Swapping side chains on a nanobody against LSm1

The starting design is a 114-residue nanobody, modelled against a sheet of strands and the neighbouring loops of U6 snRNA-associated Sm-like protein LSm1 from Caulochytrium protostelioides. Structures and outcomes here are all computed, so each verdict reflects a model's prediction and no laboratory measurement.

Target sequence: MPSTMDAFIPGSAPILEYIDNRIMVAVRGNTYLYGTLRSYDQYGNIVLQDTVERVYYRQSYAEAARGLFLVRGQVISSMGRVDPQREHDTHARLQCRAFADVEADADAERQALSDYAQNKPCAV

Starting nanobody: QVQLVESGGGLVQAGGSLRLSCAASGSISSYSFVGWYRQAPGKQRELVAAIFLQTKLLYADSVKGRFTLSRDNAKNTVYLQMNSLKPEDTAVYYCNVEGDGDYWGQGTQVTVSS

Backbone model:
């Protein structure tokens, strides 16, 4: 997590430090986008280049190239700089599968967890 | 709320040129994002070119050097000049703006024959 104190410096906002760096963006709906940050606006919208969308399921993952990509600020959960070596090492430990298959497995698990949570009694 | 209408699509031979227009029913200069997407049959919609923060021009690598995005704020119109067209550019092209909402045109077909 970048330091929030850096956000107040004129002309030196924390997101400015990410320009032209590879970042990971977590968005609502359990989507992970990896790409080079090219620009951002006052609404928190960002434009990524060389973007890869990744989905994870247990010991597997899939990726799909998205190229030039706009991410709406309203759907961004978090973002952070990506160390290419850690990115490589993390994915070398996972089984790469077809995107549609991993997406379907991840969606099915997410739906099952949502149904389970809706049916559990609330703790007092 | 803004309405967007694309025009200028059609059939063209490889190596040819087309100019797409996107006419807006209101001011587009207030939107931080104005751009063109395309969707080929069986493929996901992809961003082709955009004006971000009213001045920053961004292009997908597949079209860089061949396509030029511009706008005329007095006419509330955005243009995509497409040169050196390839069969791979065949798609429905959609105009899009992002601001207080997400607004799309209905699309214009571009077909590039070999």
């Amino acid at each position: 997590m970048p330091s929030t104190m850096d956000a107040f410096i004129p002309g030196s906002a924390p997101i400015l430090e990410y320009i032209d760096n590879r970042i990971m963006v977590a968005v609502r709906g359990n989507t992970y986008l990896y790409g080079t940050l090219r620009s951002y606006d006052q609404y928190g919208n960002i434009v990524l280049q060389d973007t890869v969308e990744r989905v994870y399921y247990r010991q597997s993952y899939a990726e799909a190239a998205r190229g030039l990509f706009l991410v709406r600020g309203q759907v961004i959960s978090s973002m952070g700089r990506v160390d290419p070596q850690r990115e490589h090492d993390t994915h070398a430990r996972l089984q790469c599968r077809a995107f549609a298959d991993v997406e379907a497995d991840a969606d099915a698990e997410r739906q099952a967890l949502s149904d389970y949570a809706q049916n559990k009694p609330c703790a007092v | 709320q803004v309405q967007l209408v694309e025009s200028g699509g059609g059939l063209v031979q490889a190596g040819g040129s087309l100019r797409l227009s996107c006419a807006a029913s209101g001011s587009i200069s207030s939107y931080s994002f104005v751009g063109w997407y395309r969707q080929a049959p069986g493929k996901q919609r992809e961003l082709v070119a955009a004006i971000f923060l009213q001045t920053k021009l961004l292009y997908a690598d597949s079209v860089k050097g061949r396509f030029t995005l511009s706008r005329d704020n007095a006419k509330n119109t955005v243009y995509l000049q497409m040169n050196s067209l390839k069969p791979e550019d065949t798609a429905v092209y959609y105009c899009n703006v992002e601001g207080d909402g997400d607004y799309w045109g209905q699309g214009t077909q571009v077909t590039v024959s070999s």

Numbering runs sequentially along each chain, with no antibody scheme. The nanobody's CDR2 lies across the strands, with F52 against the target's S39, Y40, D41 and V47, and L58 against its R38, V47 and L68. In CDR1, S32 hydrogen-bonds to the target's D41 and F33 rests on its L70. CDR3 reaches the target's R72 through E98, while framework residue L47 covers the target's L68 and F69.

Every swap is in the nanobody, and each mutant is built on the running best and compared with it.

G101, in CDR3, makes no steady contact with the target. How does predicted affinity change with G101→D?

Result: It rises, and this mutant becomes the running best. D101 only grazes the target's R72, but D100 gains a backbone hydrogen bond to that arginine and F33 picks up the target's V47, while E98 loses its packing against R72. The benefit may come from how the loop settles once the flexible glycine is replaced.

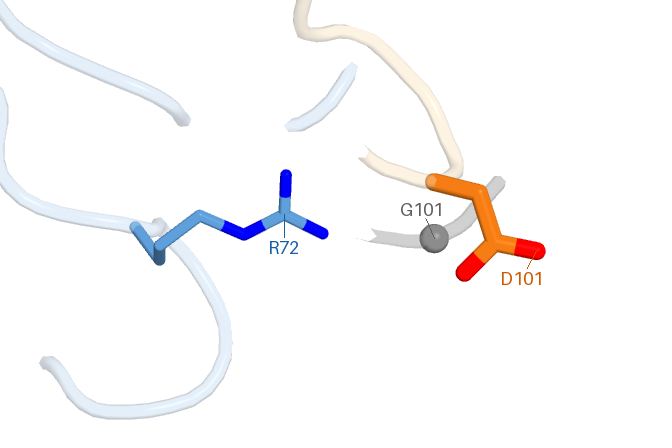
G101→D near the target's R72, with the old side chain gray, the new one orange and target residues blue. Each close-up shows one of several predicted models, with close polar atoms joined by dashes; a bond that most other predictions lack is treated as absent in the text.

D101 sits at the edge of the target's R72. Does D101→W strengthen predicted binding?

Result: No, it stays about the same, so D101 remains. The tryptophan lies against the target's N45, L70 and R72. D102 gains a salt bridge to R72 and E98 meets the target's Y43, but E98 loses its own bridge and its L70 contact, and G99 loses a backbone hydrogen bond to N45. The gains and losses appear to cancel.

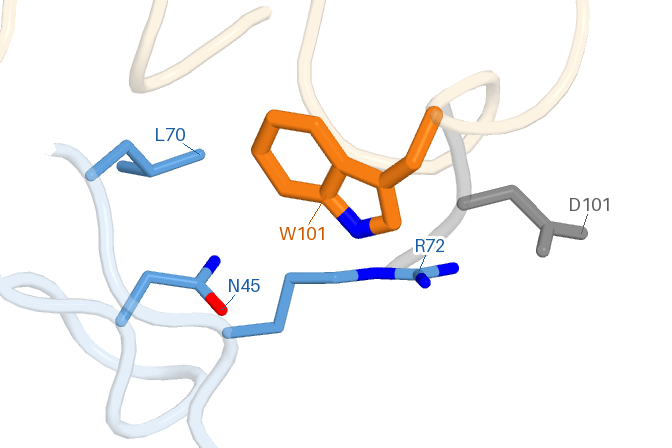
D101→W with the target's N45, L70 and R72, the old binder laid onto the new pose.

S32 nestles against the target's D41 and hydrogen-bonds to it. What's the verdict on S32→R?

Result: Unfavourable, with far weaker predicted binding. The model finds no reliable pose. Arginine complements aspartate in charge, but it is probably too long for a spot that serine already reaches.

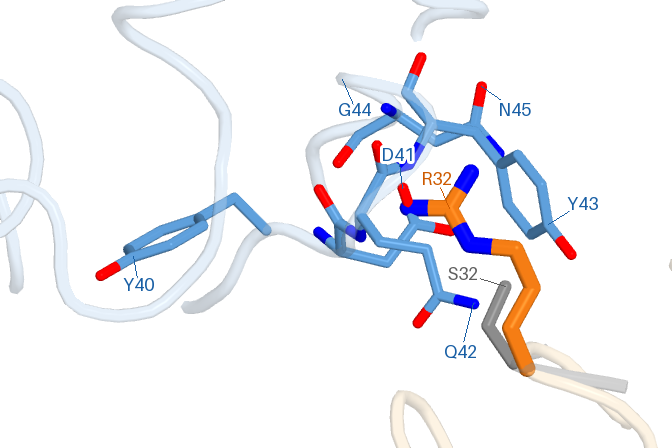
S32→R laid onto the earlier pose, beside the target's Y40 through N45.

Alongside S32 on the target's D41, F33 covers the target's V47 and L70, and K56 in CDR2 hydrogen-bonds to the backbone of its R38. What does S32→D/F33→L/K56→L do to predicted binding?

Result: It weakens binding sharply in the model, leaving the placement uncertain. An aspartate facing the target's D41 could be repelled, though this mutant cannot separate the three swaps.

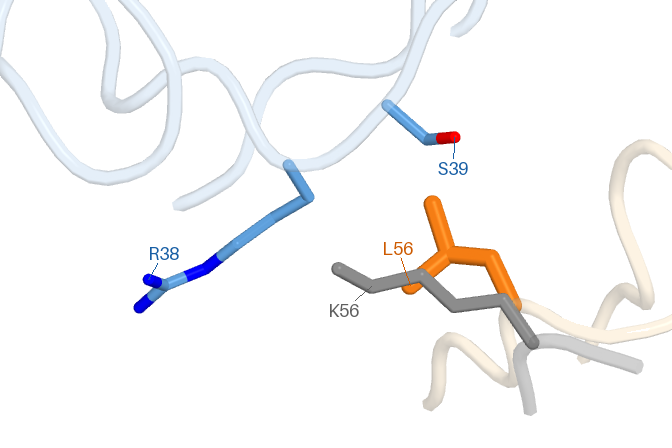
K56→L laid onto the earlier pose, near the target's R38 and S39.

Back in CDR3, D101 has only its glancing contact with the target's R72. Is D101→P predicted to harm or help the complex?

Result: Harmful, by a wide margin, and no dependable pose emerges. Since tryptophan is tolerated here, losing the charge is an unlikely cause. Proline restricts the backbone and lacks an amide hydrogen, which may disrupt the loop's shape.

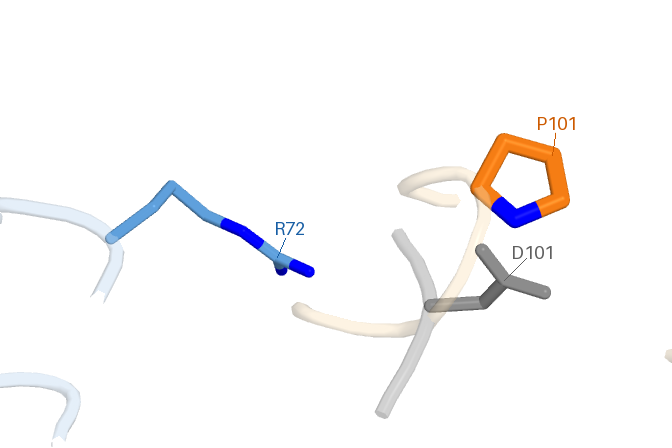
D101→P laid onto the earlier pose, with the target's R72.

F52 and L58 flank the target's V47, and L53 leans on its D41. Is F52→L/L53→E/L58→I predicted to bind more tightly or more loosely than the running best?

Result: Much more loosely, with no convincing arrangement of the two chains. Removing the aromatic ring may leave a gap, and glutamate brings a like charge toward the target's D41. Either could contribute, as could the different branching at 58.

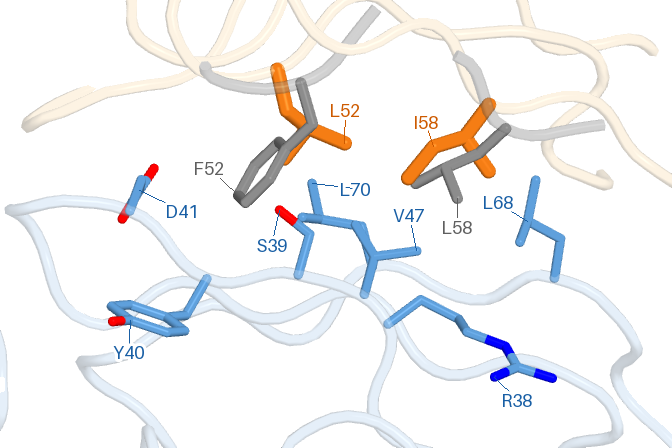
F52→L and L58→I with the target's R38, S39, Y40, D41, V47, L68 and L70.

Y59, in CDR2, hydrogen-bonds to the target's Q49 through its backbone. How does predicted affinity respond to Y59→F?

Result: It holds steady, and the running best stands. F59 makes the same backbone bond, which suggests that the tyrosine hydroxyl adds little.

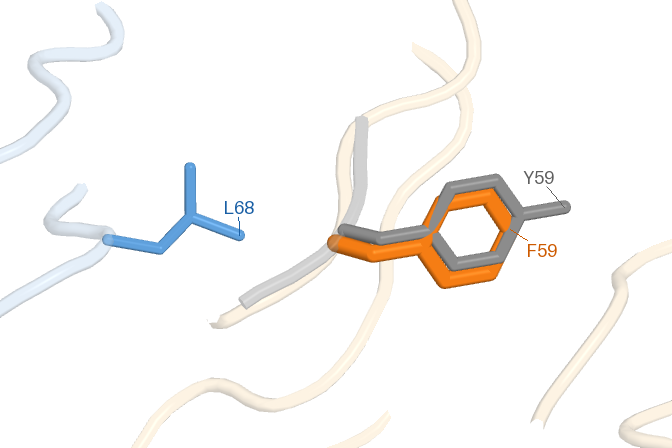
Y59→F near the target's L68.

K56 bonds to the backbone of the target's R38, G99 uses its own backbone to bond to the target's N45, and D101 brushes R72. Does K56→D/G99→S/D101→G strengthen predicted binding?

Result: No, it gets far weaker, and the model cannot place the nanobody with confidence. The mutant undoes the earlier gain at 101 and removes the lysine that donates to the target's backbone, but each swap's share is unknown.

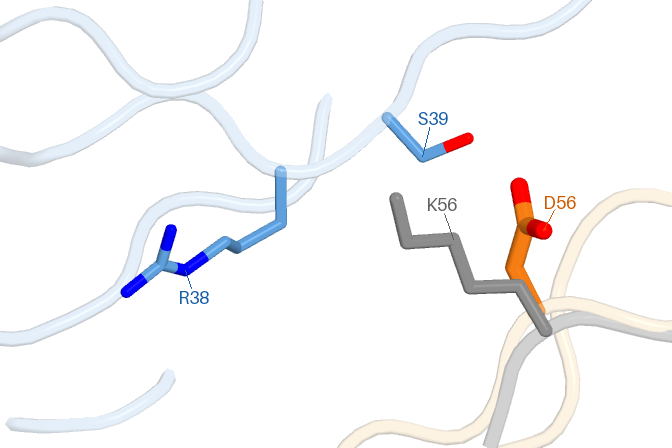
K56→D laid onto the earlier pose, beside the target's R38 and S39.

F52 spans the target's S39 to D41 and V47, L58 meets its R38, V47 and L68, and Y59 bonds to its Q49. What's the verdict on F52→W/L58→R/Y59→H?

Result: Strongly unfavourable for predicted binding, with no trustworthy pose. Tryptophan may crowd the strands, and arginine puts a positive charge on a greasy patch beside the target's R38. Neither idea is tested alone.

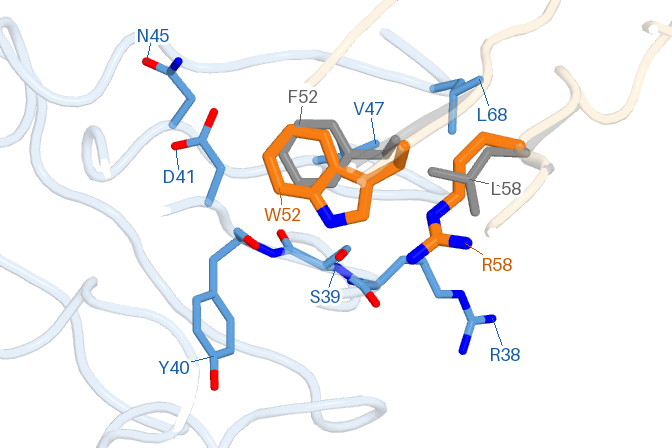
F52→W and L58→R laid onto the earlier pose, with the target's R38, S39, Y40, D41, N45, V47 and L68.

E98 rests on the target's L70 and forms a salt bridge with its R72. What does E98→V do to predicted binding?

Result: It strengthens it greatly, giving a new running best. V98 fits against both L70 and R72, while the nanobody's D102 now lies against R72 and takes over the salt bridge. A compact hydrophobic side chain probably suits the leucine better than a carboxylate does, and the charge pairing survives through another residue.

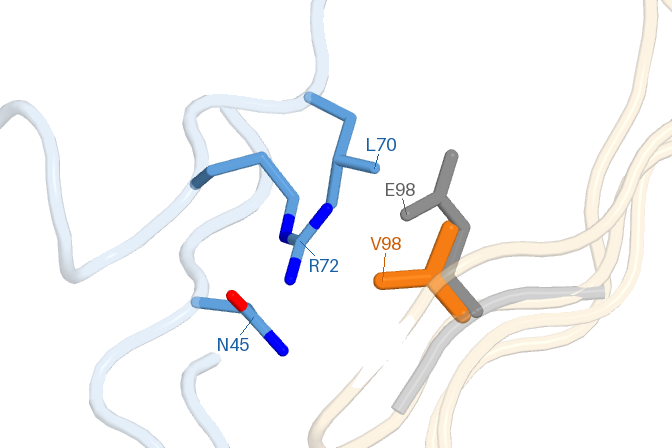
E98→V with the target's N45, L70 and R72.

F33 covers the target's V47 and L70, and Y59 now just skims its Q49 and L68. D100 lies on the target's Y43, with a backbone bond to R72. Is F33→L/Y59→F/D100→N harmful or helpful in the model?

Result: Neither; it is roughly neutral and is not carried forward. N100 keeps the aspartate's contacts and F59 bonds to Q49 through its backbone. L33 hardly reaches V47 and L70, and the nanobody's L47 and D102 lose packing on the target's F69 and R72, respectively. The contacts do not explain why this costs so little.

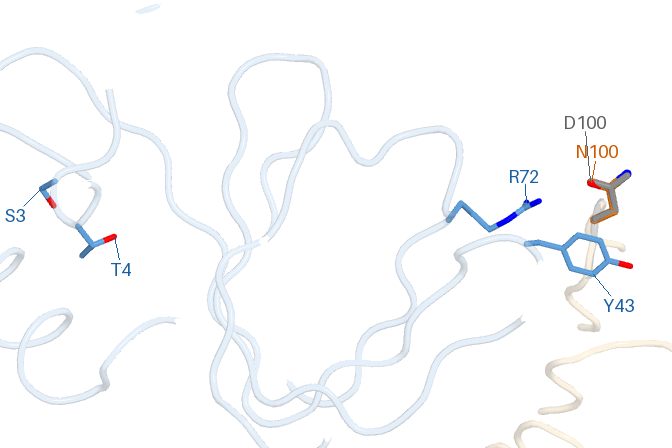
D100→N among the target's S3, T4, Y43 and R72.

S32 still bonds to the target's D41, K56 lies along its R38 and bonds to the backbone there, and D102 pairs with its R72. Is S32→T/K56→L/D102→E predicted to bind more tightly or more loosely?

Result: More tightly, and all three swaps join the running best. T32 keeps the hydrogen bond and also touches the target's Y43. L56 makes only light contact with R38 and S39, and E102 retains the salt bridge. Threonine's extra methyl group may help, as may removing a positive charge beside R38, but no swap earns the credit alone. With leucine now tolerated at both 33 and 56, S32→D looks the likeliest cause of the earlier S32→D/F33→L/K56→L loss.

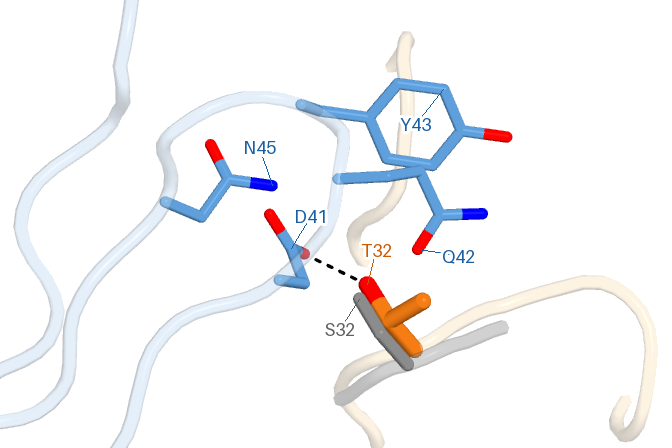
S32→T beside the target's D41, Q42, Y43 and N45.

F33 sits on the target's V47 and L70, G99 has its backbone bond to the target's N45, and E102 pairs with R72. What happens to predicted affinity with F33→Y/G99→R/E102→R?

Result: It falls steeply, and the pose becomes unreliable. Reversing the charge at 102 could turn attraction to the target's R72 into repulsion, and a hydroxyl at 33 may sit poorly on a hydrophobic surface. Their effects cannot be separated here.

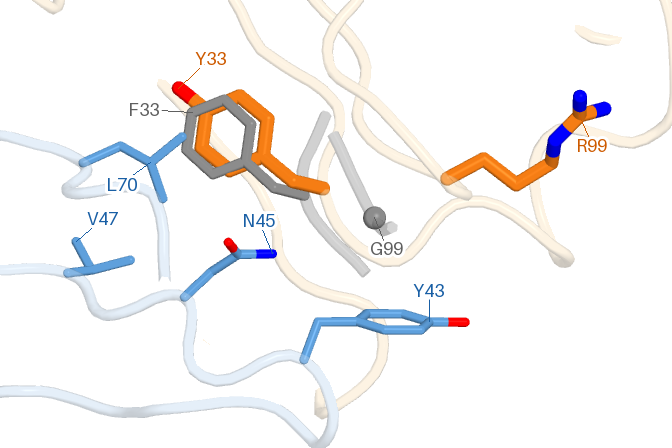
F33→Y and G99→R laid onto the earlier pose, with the target's Y43, N45, V47 and L70.

L53 touches the target's D41, L58 covers its V47 and L68, and D100 meets its Y43 and R72. Does L53→I/L58→Y/D100→R strengthen predicted binding?

Result: No, it stays about level, so the running best is unchanged. Y58 keeps the leucine's contacts, reaches the target's R38 and hydrogen-bonds to its S39, while F52 adds contact with N45. I53 leaves D41 and only brushes S39 and Y40, which may offset those gains. R100 preserves the aspartate's contacts despite its opposite charge.

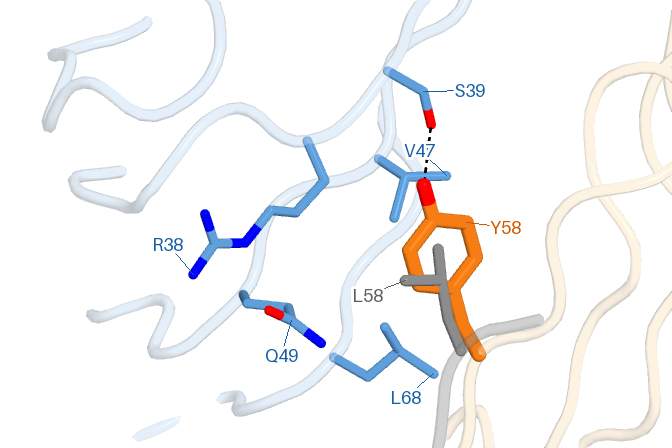
L58→Y with the target's R38, S39, V47, Q49 and L68.

D100 rests on the target's Y43 and bonds to R72 through its backbone. What's the verdict on D100→E?

Result: Neutral. Predicted binding is essentially unchanged, and D100 stays. Glutamate keeps the same contacts, as asparagine and arginine do, so the backbone seems to matter more here than the charge.

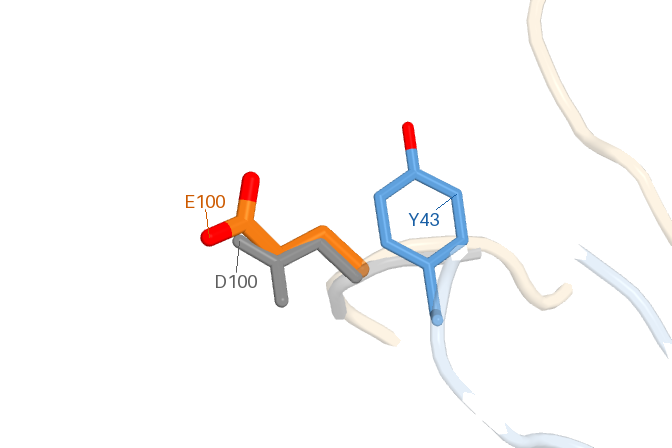
D100→E next to the target's Y43.

G99 meets the target through its backbone hydrogen bond to N45. What does G99→R do to predicted binding?

Result: Nothing notable, and the swap is not kept. R99 retains the bond and lies against the target's Y43, so there seems to be room for a long side chain. This shifts suspicion for the F33→Y/G99→R/E102→R loss toward the other two swaps or the combination.

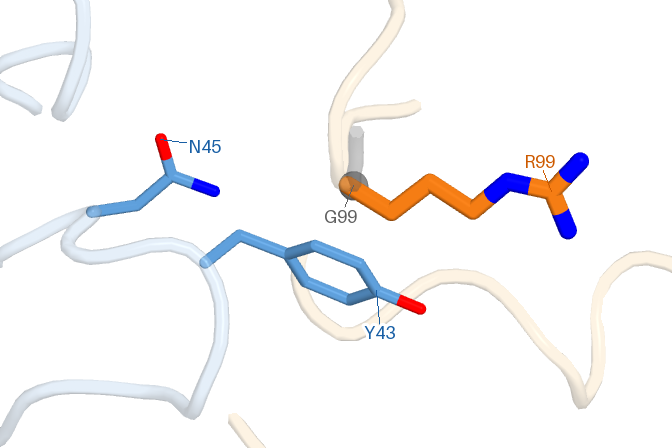
G99→R with the target's Y43 and N45.

The best design overall carries S32→T/K56→L/E98→V/G101→D/D102→E. Its modelled interface is confident, and it is predicted to bind far better than the start.

Final nanobody: QVQLVESGGGLVQAGGSLRLSCAASGSISSYTFVGWYRQAPGKQRELVAAIFLQTLLLYADSVKGRFTLSRDNAKNTVYLQMNSLKPEDTAVYYCNVVGDDEYWGQGTQVTVSS

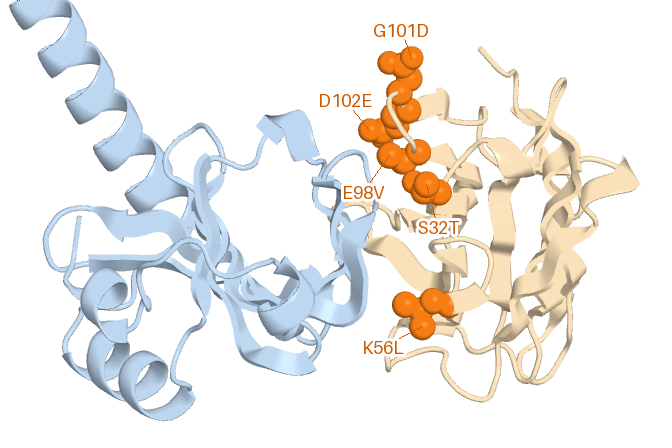
The whole final complex, with the target pale blue, the nanobody pale orange and side chains that differ from the start as orange spheres.

For this target, the predictions favor hydrophobic cover over V47, L68 and L70, supplied by the nanobody's F33, L47, F52, L58 and V98. Valine in place of glutamate at 98 gives the clearest single gain. Phenylalanine at 52 is the safest choice, although it is only ever changed alongside other residues, and 58 accepts leucine or tyrosine.

Around that patch, the predictions favor a small hydroxyl-bearing residue at 32 for the target's D41, an acidic residue at 102 for its R72, and a CDR3 shape that lets the backbone at 99 and 100 reach its N45 and R72. Side chains at 99 and 100 are fairly forgiving, and aspartate at 101 does better than glycine. Avoid arginine at 32 and proline at 101. On the weaker evidence of combined swaps, also be wary of acids at 32 or 53 facing the target's D41, and of arginine at 58 or 102 facing the target's own arginines.